Side-chain replacements in a nanobody against an Entamoeba rhodanese domain-containing protein

Target, a rhodanese domain-containing protein from Entamoeba: MDIEVDYINDEQLIQLMKDEKIKLQIFDVRSSDVGTCVIHGAINYRVTELMKKIPQILEKYHNYNYIVVHCMRSQQRGPKCARALKEAFITSKYFSTSNVSIVILAGGFSNFFNKHFQEEDLFDSIE

Starting nanobody, numbered sequentially along the chain: QVQLQESGGGLVQAGGSLRLSCTTSGRTDSIYAVSWFRQAPGEEREFVGAILSSSGTAYYADSVKGRFTISRDNAKNTFYLQMNSLKTEDTAVYYCAAKVRLLIGGIPVYVIYWGQGTQVTVSS

Every structure and binding effect described here was computed rather than measured.

1. Y32->D in CDR1 and I107->L in CDR3 gave a large predicted gain over the starting nanobody and became the reference. The tyrosine had rested against target K86 and F95, whereas the aspartate formed a salt bridge with K86. The leucine kept isoleucine's contacts with target Q12 and L16 but left Y66. Charge pairing is a plausible source of the gain, though neither replacement was tested alone.

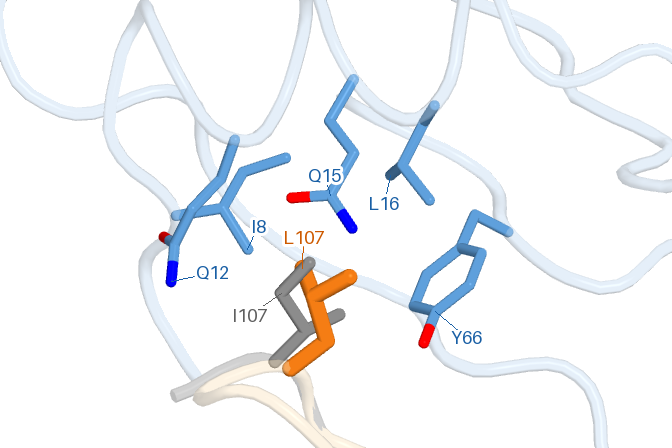
I107->L beside target Q12, L16 and Y66, with the old side chain gray, the new one orange and target residues blue. These views use one predicted model apiece and draw its polar contacts as dashes; some don't hold up in repeat predictions, and the text doesn't count them.

2. S54->R in CDR2 with P108->G in CDR3 produced a large predicted loss, and the reference stood. Position 54 only grazed the target before and after. The proline had packed against target D6 and Y66, with backbone hydrogen bonds to Y66 and S101; glycine made just a backbone bond to D6. Removing the rigid ring may have loosened CDR3.

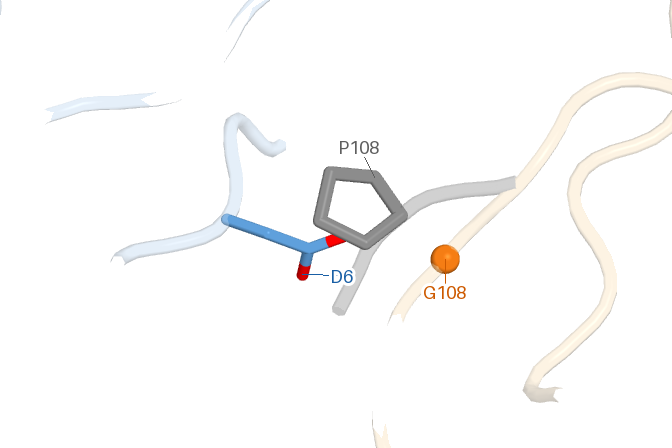
P108->G near target D6, with the old binder laid onto the new pose.

3. L107->T, alone in CDR3, brought a large predicted loss and was dropped. Leucine had lain against target Q12 and L16 on a helix, while threonine touched L16 and Y66. This patch probably suits a longer, fully hydrophobic side chain better than a short one carrying a hydroxyl.

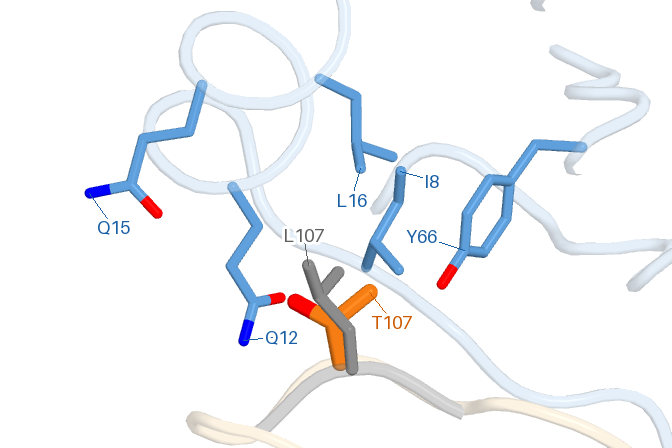
L107->T among target I8, Q12, L16 and Y66.

4. Pairing L52->V in CDR2 with P108->Y in CDR3 led to a large predicted loss, so neither was kept. In the reference, the leucine touched target I3 and the proline sat against target D6 and Y66. The new design could not be placed reliably, leaving its contacts unknown. Tyrosine may have been too bulky for the proline's site.

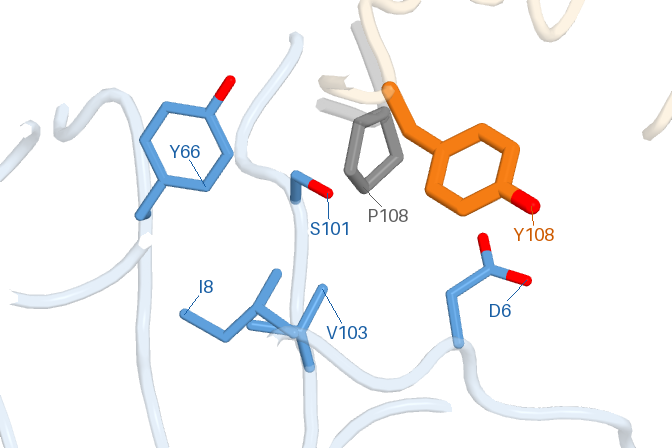
P108->Y with target D6, Y66, S101 and V103.

5. For A33->Y in CDR1 and P108->S in CDR3, the result was a predicted loss, and both were discarded. Alanine had only brushed target F95, while tyrosine packed against I90 and F95. Serine preserved the backbone bonds to target Y66 and S101 and hydrogen-bonded to D6, but gave up the proline's packing. That packing may have mattered more than the added contacts.

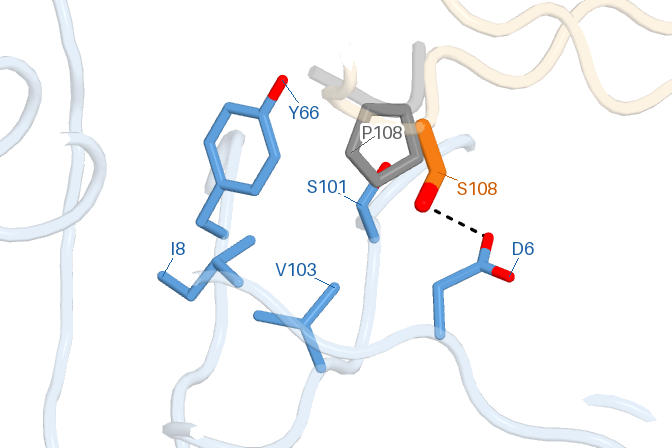
P108->S with target D6, Y66 and S101.

6. V34->M in CDR1 and L52->A in CDR2 yielded a predicted gain, making this design the reference. Methionine skimmed target F95, where valine had made no lasting contact. Alanine traded leucine's packing on target I3 for glancing contacts with I3, I90 and T91. Binder A33, F37 and F47 gained contacts with target I90, F95 and S92, respectively, although CDR3 lost hydrogen bonds to target D6 and N99. The benefit may have been indirect, with the nanobody settling differently against the target.

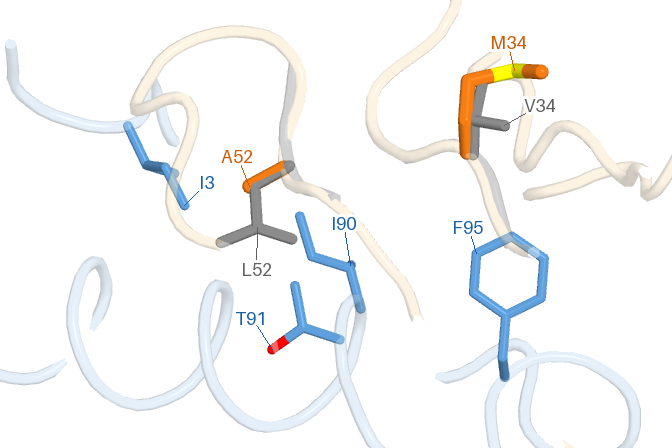
L52->A and V34->M near target I3, I90, T91 and F95, with the old binder laid onto the new pose.

7. S35->R in CDR1 plus S55->V in CDR2 came out as a large predicted loss and was set aside. Arginine still touched target F95 and added a hydrogen bond to the S92 backbone, but binder F37 lost target F95, and binder F47 lost target S92 and K93. Valine exchanged serine's hydrogen bond to target E87 for packing on M1, D2 and I3. Crowding at 35, the missing bond, or both could be responsible.

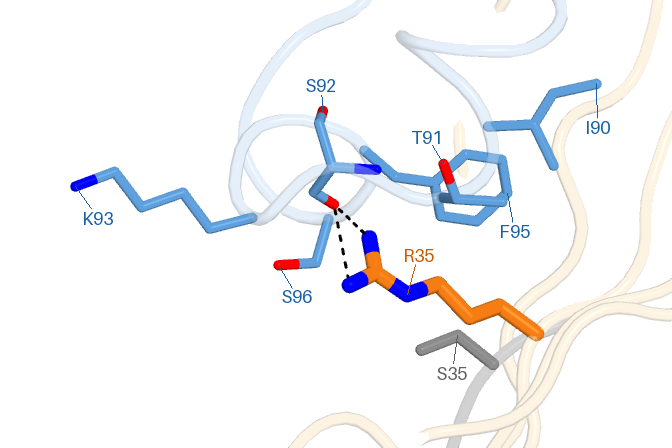
S35->R beside target S92, K93, F95 and S96.

8. With A98->V and G105->T, both in CDR3, predicted binding was essentially unchanged, and the reference stayed. Before and after, position 98 made only marginal contact with target F95, as did 105 with target Q12. Both seem peripheral enough to accept a little extra bulk without profiting from it.

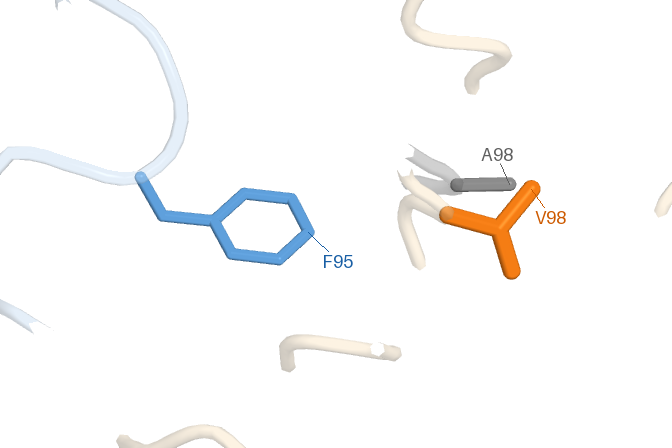
A98->V near target F95.

9. The single CDR1 replacement S35->K caused a large predicted loss and was not retained. Like serine, lysine touched target F95, and it added a hydrogen bond to the I90 backbone. However, binder A33 came off target I90, and binder F47 came off target S92 and K93. The long, charged side chain probably disturbed more packing than its new bond could repay.

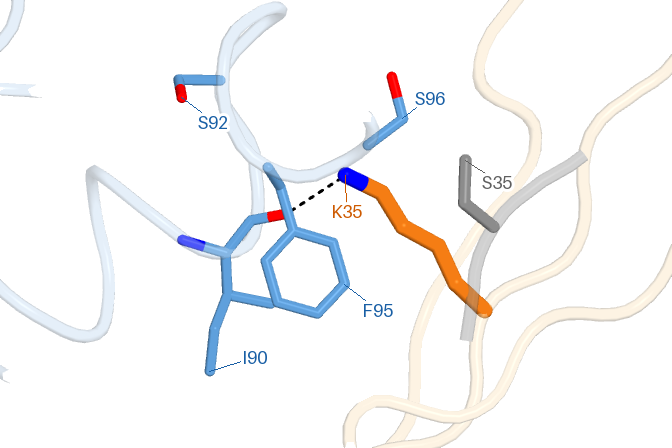
S35->K beside target I90, S92 and F95.

10. A50->F and T57->K, both in CDR2, were rejected after a large predicted loss. Phenylalanine kept alanine's contacts with target T91 and F95 and added I90, while binder A33, S35 and F47 lost packing in the same area. Lysine made no stable contact, giving up threonine's hydrogen bond and packing with target E87 despite its complementary charge. The ring may have displaced its neighbours, but the two effects cannot be separated.

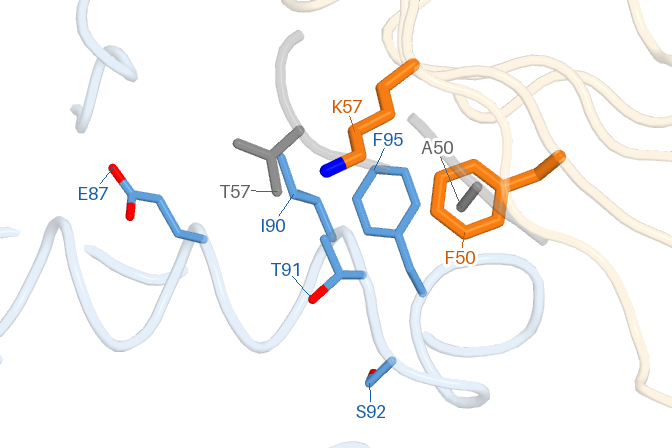
A50->F and T57->K with target E87, I90, T91 and F95.

11. Y110->N in CDR3 resulted in a large predicted loss, so tyrosine stayed. It had packed against target I90, N99 and V100. Asparagine retained N99 and hydrogen-bonded to the V100 backbone but no longer reached I90. A broad ring appears better able to span this gap between the target's helix and loop.

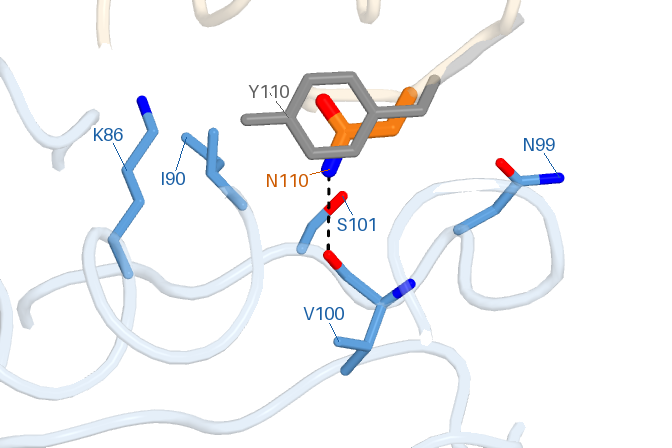
Y110->N among target I90, N99 and V100.

12. Combining L107->K and I112->Y in CDR3 meant a large predicted loss, leaving the reference in place. Leucine had contacted target Q12 and L16, and isoleucine target F95. No trustworthy arrangement of the new complex emerged. A charge beside hydrophobic target L16 would plausibly be unwelcome, in line with design 3, although the larger residue at 112 may also have contributed.

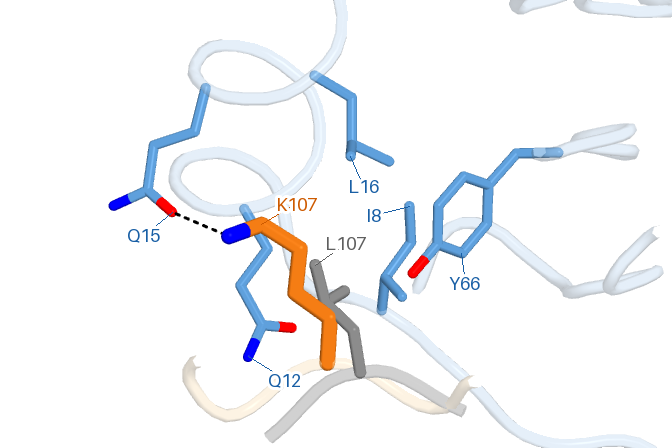
L107->K with target Q12, L16 and Y66.

13. T57->Y in CDR2 delivered a predicted gain and was adopted as the reference. Threonine had touched and hydrogen-bonded to target E87. Tyrosine lost that bond but lay across both E87 and T91, a helical turn apart, while binder A33 gained target F95 and binder S55 gained target I3. Wider coverage of the helix probably outweighed the hydrogen bond.

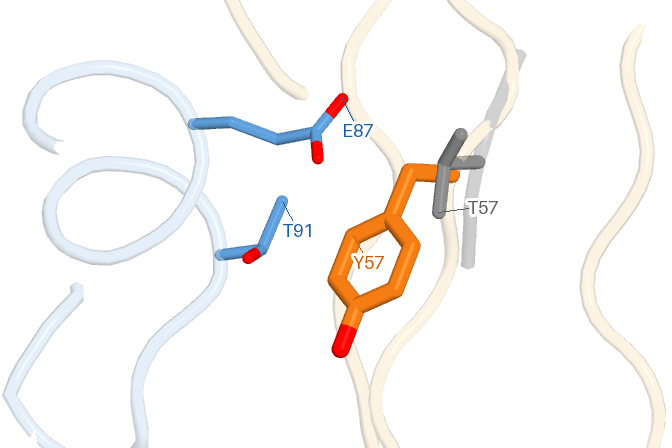
T57->Y beside target E87 and T91.

14. S35->T in CDR1 showed a large predicted loss and was left behind. Both residues touched target F95, but binder A33, F37 and F47 lost their respective contacts with target I90, F95 and S92. Regained CDR3 hydrogen bonds to target D6 and N99 did not compensate. As even an added methyl group was costly, limited space seems to explain position 35 better than charge does.

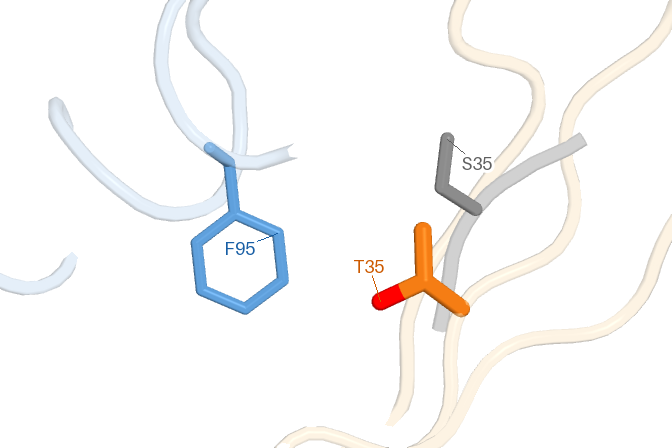
S35->T next to target F95.

15. S54->R and Y57->T, both in CDR2, amounted to a predicted loss and were not carried forward. Arginine formed a salt bridge with target E4, where serine had only skirted the target's N-terminus. Threonine recovered its hydrogen bond to target E87 but lost T91. Given design 13, removing the tyrosine was the likely cause, and the salt bridge did not make up for it.

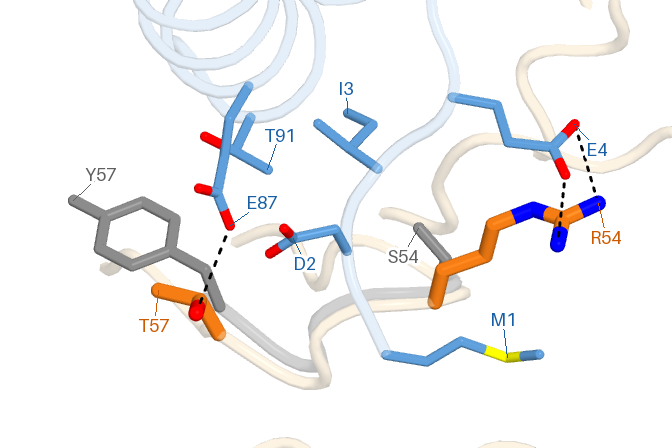
S54->R and Y57->T with target E4, E87 and T91.

Design 13 was the best overall, a large predicted gain over the start with a confidently modelled interface. It carried Y32->D, V34->M, L52->A, T57->Y and I107->L.

Final nanobody: QVQLQESGGGLVQAGGSLRLSCTTSGRTDSIDAMSWFRQAPGEEREFVGAIASSSGYAYYADSVKGRFTISRDNAKNTFYLQMNSLKTEDTAVYYCAAKVRLLIGGLPVYVIYWGQGTQVTVSS

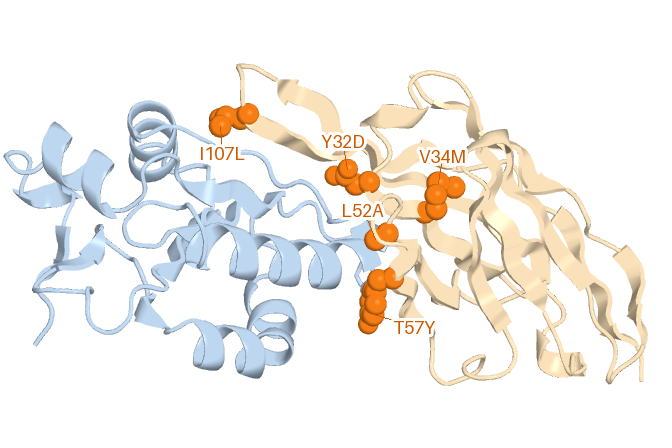
The whole final complex, with the target pale blue, the binder pale orange and side chains that differ from the start as orange spheres.

The predictions favor a binder that fits closely around target I90, T91 and F95. Small binder residues A33, S35 and A50 sat there, surrounded by framework F37 and F47 and by K99 and I112 of CDR3. Aromatic rings are favored at binder 57, across target E87 and T91, and at binder 110, between target I90 and the N99 loop. Elsewhere in CDR3, the predictions prefer an aliphatic residue at 107 by the target's Q12 helix, and proline at 108 against the strands bearing target Y66 and S101. Polar pairings completed the modelled interface: binder D32 with target K86, binder R101 with target D6, and binder S55 with target E87. Binder M34 and A52 are supported only as a pair, as is D32 with the change to L107.

The predictions argue against enlarging binder 35, making 107 polar, or shrinking the rings at 57 and 110. Replacing P108 or adding bulk at 50 also looks unfavorable, though those changes always had a partner. Against this target, a new hydrogen bond is not expected to help if it costs the surrounding packing.